# Binder substitutions against a Veillonella OmpH protein

An arginine, its long charged side chain set among aromatic and amide neighbours, marks a largely helical site on this OmpH family outer membrane protein from Veillonella. The binder is a 66-residue helical minibinder.

Target sequence: MNKKMMRTIAISMMLVTSVGFLAGCGSTQQVGYVDVAKIASDTTKGQEIDKNLQAKNQELMQKLQQVAAAGDEAATAQVQQASEQEFYNYRVAQNKEFKTAVENATAEIAKEKKLDVVFQKAAVVNGGLDVTDDVINKLGKAATTSTDTATTAATK

Starting binder: SKIEEKIEAARKAMIFAQMVADVTGDADELIDEAEKMFKDALKEAEDDGDEEAILQAKFDLPLLRR

All structures and outcomes here are computed, not measured. Substitutions are always in the binder, and target residues are labelled as such. Each mutant is compared with the parent sequence, the best design up to that point.

## K12D+M19F+R66E

Q: What is the predicted effect of K12D+M19F+R66E on binding?

A: Neutral. In helix 1, F19 keeps target I49 and F98 and trades target D50 and N95 for A40, G46 and L53. D12 meets target Q54 as lysine does, while E66 has no steady partner. Binder R11 loses its hydrogen bond to target N57. Gains and losses may cancel, and the parent stays.

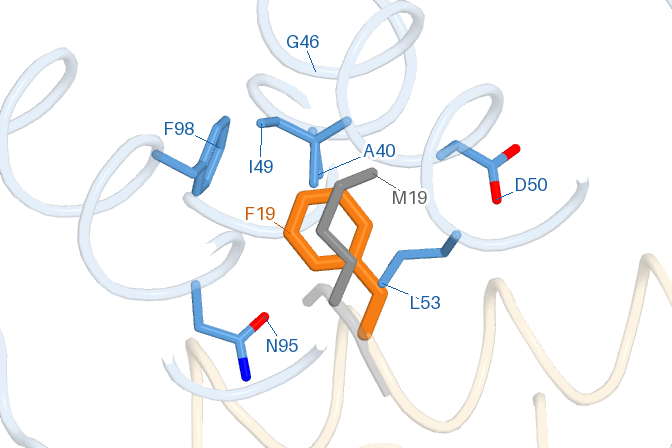
M19F near target I49, L53 and F98, with the old side chain gray, the new one orange and target residues blue. Here and below, any dashes link polar atoms that lie close in one sampled model; a bond that most other predictions lack is treated as absent in the text.

## M19F+T24H+D26S

Q: Is M19F+T24H+D26S predicted to make a weaker binder?

A: Yes, much weaker. T24 rests against target V36 and Q120, whereas H24 only grazes Q120. S26 adds a backbone hydrogen bond to target Q120, and binder R11 again loses target N57. F19 sits much as in the previous mutant, so suspicion falls on the other two substitutions, particularly the bulky histidine.

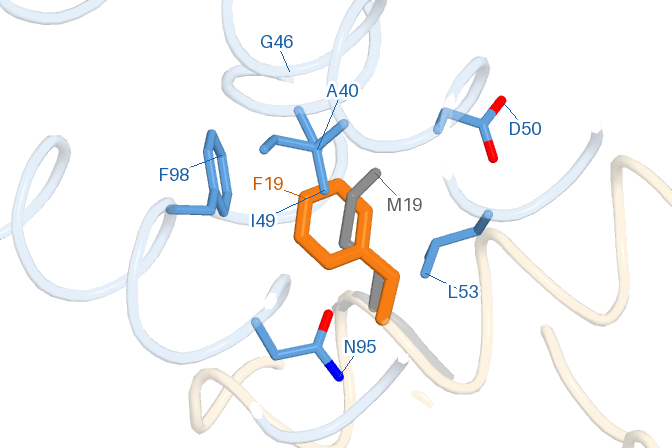
M19F among target A40, I49, N95 and F98.

## R66N

Q: Could you tell me whether R66N tends to improve or spoil predicted binding?

A: It seems to do neither. Arginine and asparagine at the binder's C-terminus both merely brush target E84, Y88 and R91, so the charge appears dispensable. Binder T24 gains a hydrogen bond to target Q120, but the parent is kept.

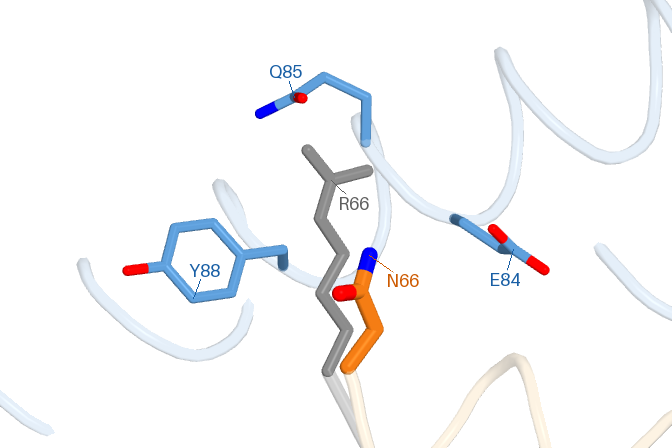
R66N beside target E84, Q85 and Y88.

## K12Y+L55K+L64I

Q: Assess whether K12Y+L55K+L64I damages modelled binding.

A: It does; binding suffers. Y12 reaches target D50 and K156 as well as Q54, and position 55 has no steady contact either way. In helix 3, I64 gives up leucine's contact with target F87, as does neighbouring binder L63. Binder R11 also loses target N57. Uncovering the aromatic ring may cost more than tyrosine adds.

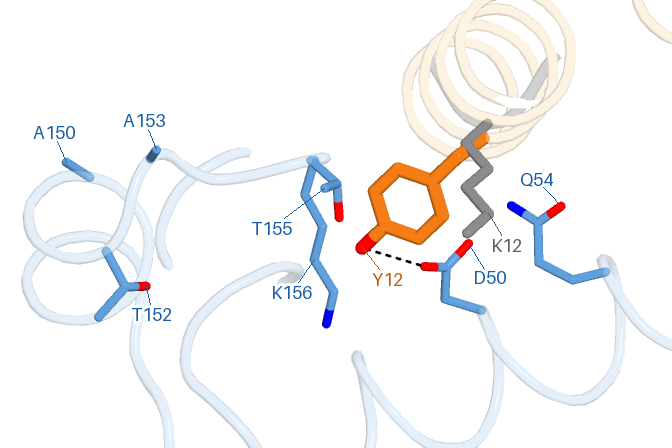
K12Y with target D50, Q54 and K156.

## R11Y+V23E+F59I

Q: Is predicted binding lost with R11Y+V23E+F59I?

A: Yes, it declines steeply, and the binder cannot be placed reliably. In the parent, R11 hydrogen-bonds to target N57, V23 lies against target V36, F98 and K99, and F59 covers target M61 and L64. A carboxylate beside valine and phenylalanine is plausibly costly, but any of the three could be responsible.

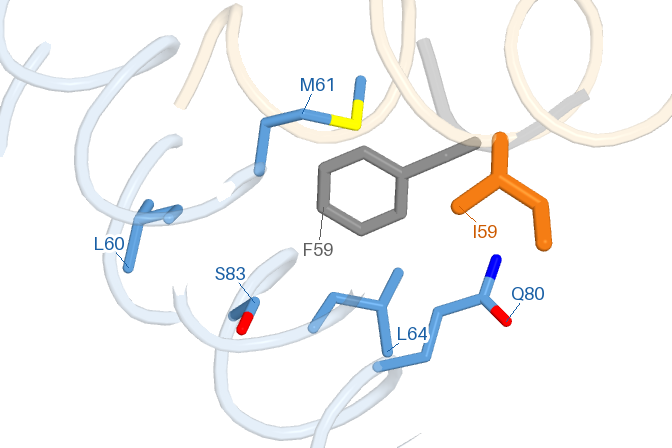
F59I overlaid on the parent's pose, near target L60, M61 and L64.

## I15V

Q: How does I15V affect predicted binding?

A: Negatively. Both side chains touch target L53 and Q54 from helix 1. Valine is one carbon shorter, so it probably fills the same space less snugly.

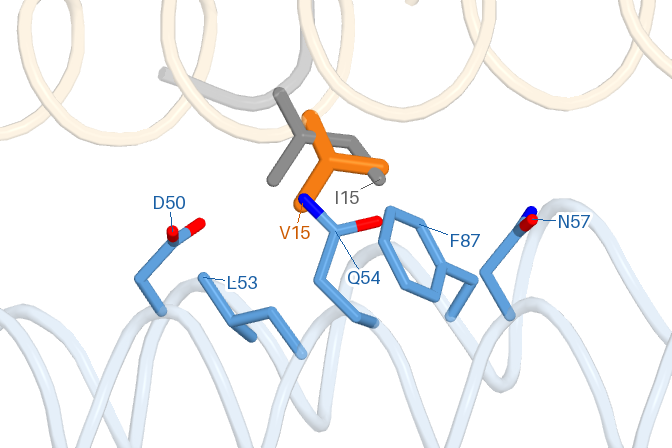
I15V beside target L53, Q54 and F87.

## V23F

Q: Does V23F weaken the binder in the prediction?

A: Yes, it is weaker. F23 retains target V36, F98 and K99 and adds V102, while binder R66 gains a salt bridge to target E84. The added contacts do not explain the decline; the ring may be too large to sit comfortably.

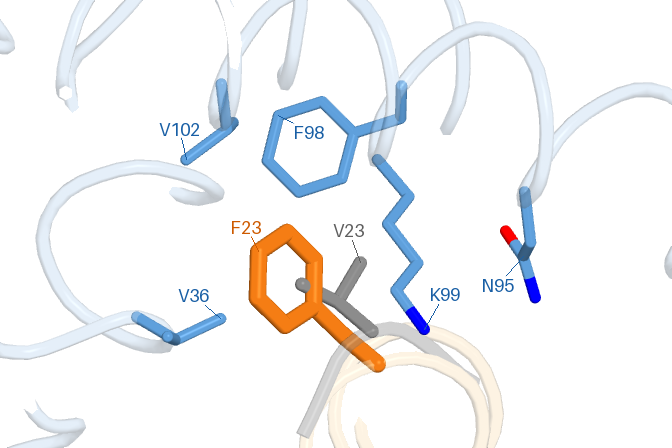
V23F among target V36, F98, K99 and V102.

## A9W+K58Y+F59I

Q: Please tell me whether A9W+K58Y+F59I is expected to improve or spoil binding.

A: It is expected to spoil it badly, leaving no dependable binding geometry. In the parent, A9 has no steady target contact and K58 only skims target Q80. F59 is the one well-engaged residue replaced, which makes it a suspect, although the new aromatics could also disturb the binder.

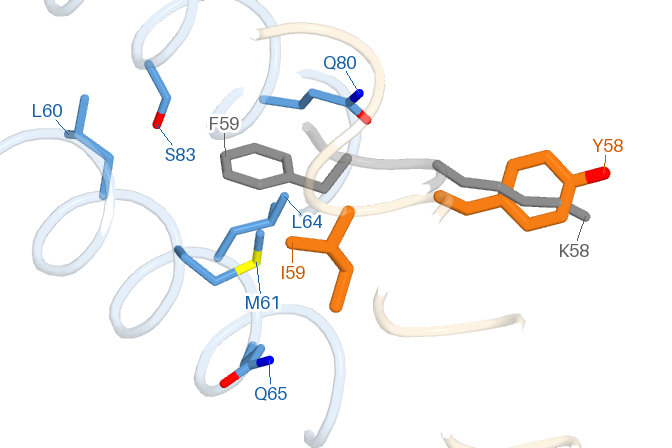
K58Y and F59I overlaid on the parent's pose, near target M61, L64 and Q80.

## A13G+Q18N+M19F

Q: Assess whether A13G+Q18N+M19F harms predicted binding.

A: It does; binding suffers. The shorter N18 loses glutamine's hydrogen bond to target R91. F19 takes up its earlier contacts, the binder shifts, and its T24 slips off target Q120. Position 13 has no steady target contact, but glycine may loosen helix 1. The causes cannot be separated.

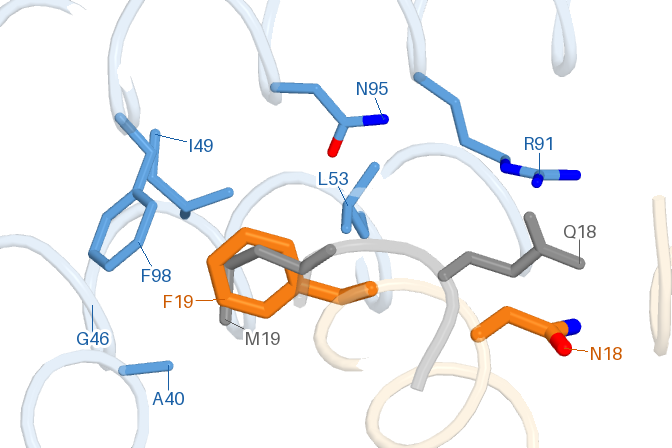
Q18N and M19F with target I49, R91 and F98.

## R11Q+D26Q+F59L

Q: Does the model lose binding with R11Q+D26Q+F59L?

A: Yes, predicted binding falls sharply, with no trustworthy placement. D26 has only a glancing contact with target Q120, so shortening R11, the partner of target N57, or removing the ring of F59 seems more consequential. Leucine stays hydrophobic but offers less surface to target M61 and L64.

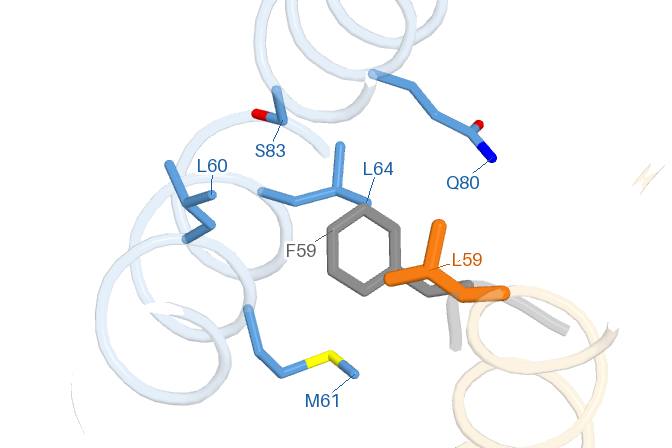
F59L overlaid on the parent's pose, near target M61, L64 and S83.

## V20W+L64F+R66Y

Q: Briefly, what is the computed effect of V20W+L64F+R66Y on binding?

A: Strongly negative, and the complex becomes uncertain. In the parent, V20 sits against target A37, L64 meets target F87, and R66 is scarcely engaged. Tryptophan may not fit where valine approaches the target helix so closely, though it is not tested alone.

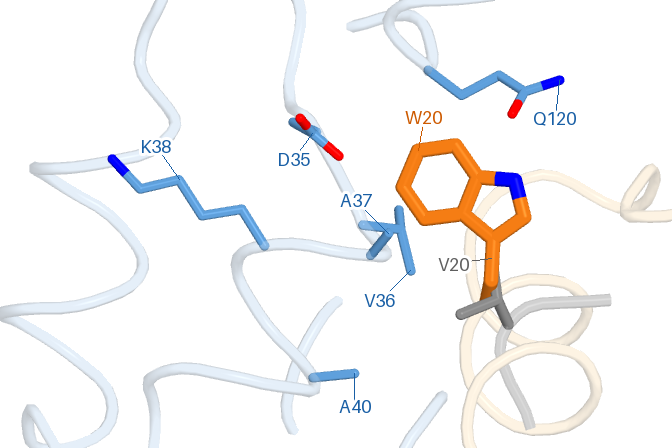
V20W overlaid on the parent's pose, near target V36, A37 and A40.

## A21F

Q: Does A21F make a weaker predicted binder?

A: No, a stronger one, and it becomes the parent sequence. A21 in helix 1 has no steady target contact; F21 lightly touches target R91, while binder Q18 loses its hydrogen bond to that arginine. These contacts hardly explain the gain. The ring may help shelter the arginine or steady the binder's fold.

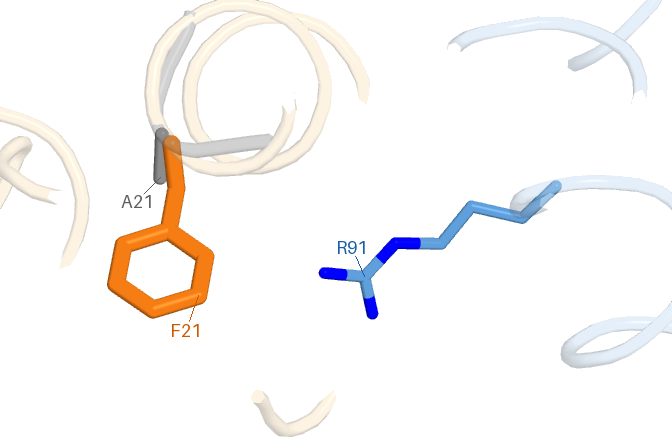
A21F beside target R91.

## I15D+T24V+F59N

Q: I would like to know whether I15D+T24V+F59N improves or spoils modelled binding.

A: It spoils it severely, and no reliable complex emerges. In the new parent, I15 touches target L53, Q54 and F87, and F59 spans target L60, M61, L64, Q80 and S83. Polar replacements probably suit these largely hydrophobic patches poorly. V24 also lacks the hydroxyl that threonine can offer target Q120.

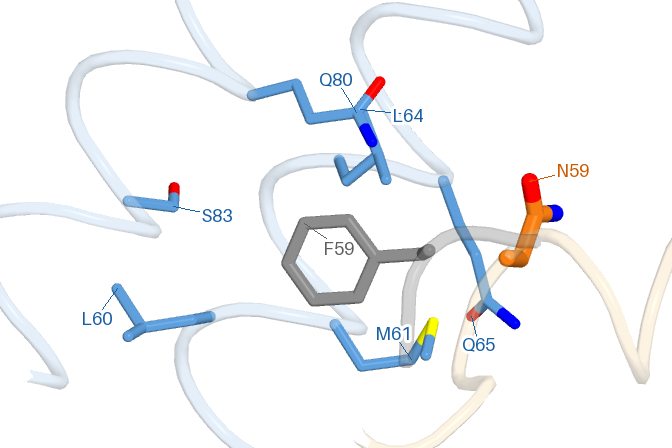
F59N overlaid on the parent's pose, near target L60, M61 and L64.

## F21A+D32E+A53G

Q: Assess whether F21A+D32E+A53G damages predicted binding.

A: It does; binding suffers. A21 gives up the light contact with target R91, and binder F59 loses target L60 and S83. Positions 32 and 53 have no steady target contact before or after. The result agrees with a benefit from F21, though glycine in helix 3 may contribute.

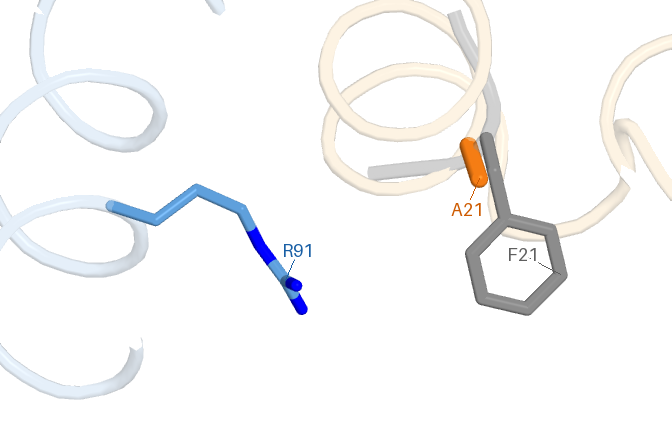
F21A next to target R91.

## D26N+L30I+L64E

Q: Is binding expected to be lost with D26N+L30I+L64E?

A: Yes, it declines greatly. E64 abandons target F87, N26 loses faint contacts with target Q120 and A122, and position 30 stays off the interface. The binder shifts, separating its R11 from target N57 and its F59 from target L60. Replacing a hydrophobic contact with a charge is a plausible cause.

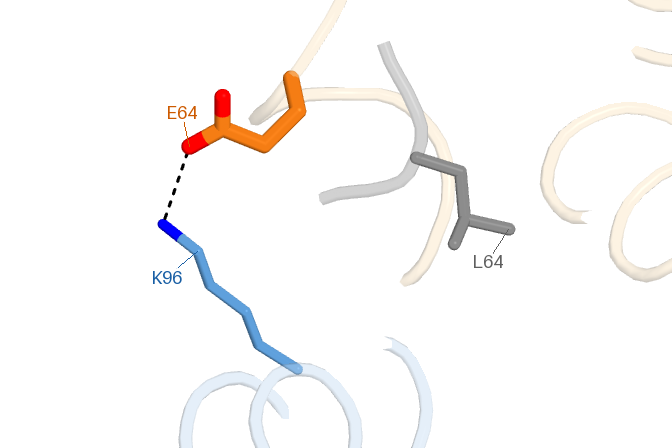
L64E near target K96, with the parent binder overlaid on the new pose.

## K12W+V23Y+L64Y

Q: In short, what does K12W+V23Y+L64Y do to predicted binding?

A: Its effect is strongly negative, and the binder's position is unresolved. Large aromatics replace K12 at target Q54, V23 at target V36 and F98, and L64 at target F87. Crowding at position 23 would agree with V23F, but the other rings may share the blame.

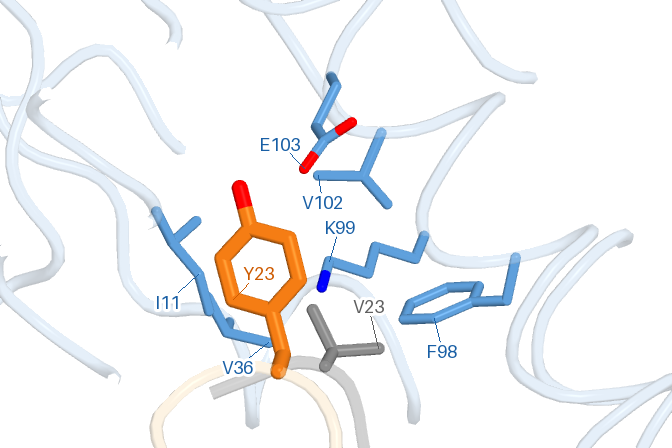
V23Y near target V36, F98, K99 and V102.

## F16L+D60N+R66N

Q: Is the binder predicted to be weaker with F16L+D60N+R66N?

A: No, far stronger, and all three substitutions are kept. L16 retains target A37 but releases A40 and S41. N60 preserves the hydrogen bond to target N57 without aspartate's charge, and N66 makes a backbone hydrogen bond to target R91. Binder R11 gains a hydrogen bond to target Q54, binder I15 reaches target D50, and binder V20 reaches target V36.

The smaller leucine may let helix 1 settle better. R66N alone is neutral in the earlier parent, but no single substitution can be credited here.

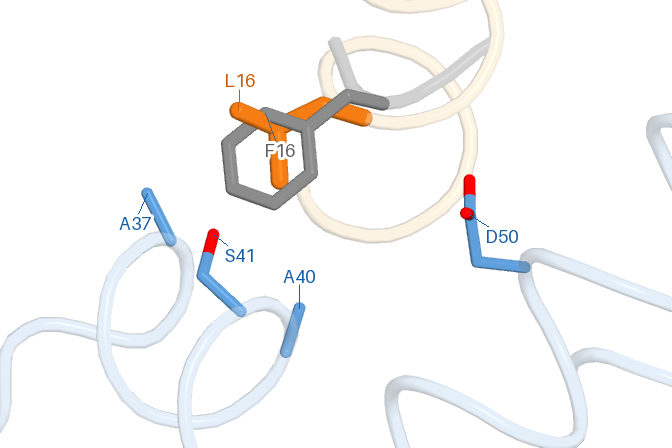
F16L beside target A37, A40, S41 and D50.

## The resulting design

The best design carries F16L+A21F+D60N+R66N. It has a confidently modelled interface and far better predicted binding than the start.

Final binder: SKIEEKIEAARKAMILAQMVFDVTGDADELIDEAEKMFKDALKEAEDDGDEEAILQAKFNLPLLRN

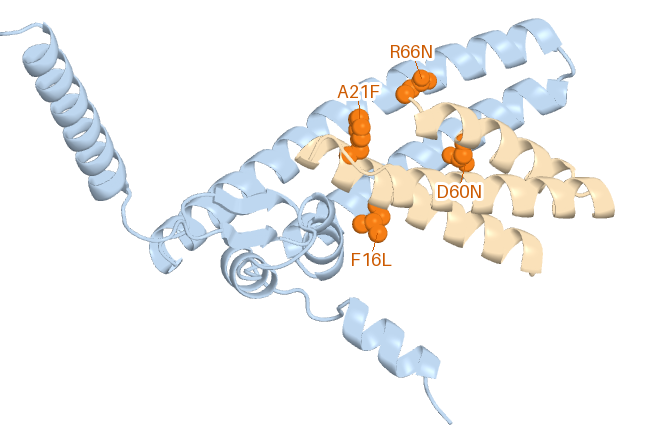
The whole final complex, with the target pale blue, the binder pale orange and side chains that differ from the start as orange spheres.

## What this target wants

Along binder helix 1, the predictions favor closely fitting hydrophobic side chains: isoleucine at 15 against target L53, methionine at 19 against target I49 and F98, and valines at 20 and 23 around target V36. Leucine at 16 belongs to the best combination, and phenylalanine at 21 helps on its own.

In helix 3, they favor keeping F59 against target L60, M61 and L64, with binder L63 at target F87. Every mutant replacing binder F59 or L64 fares worse, although always alongside other substitutions.

Polar partners complete the modelled interface: binder R11 and N60 hydrogen-bond to target N57, binder D22 pairs with target R91 and N95, and binder T24 meets target Q120.

The predictions argue against shrinking position 15 or enlarging position 23 and, less directly, against charges on hydrophobic patches or several new bulky rings at once. Fit appears to matter more than the number of target residues touched.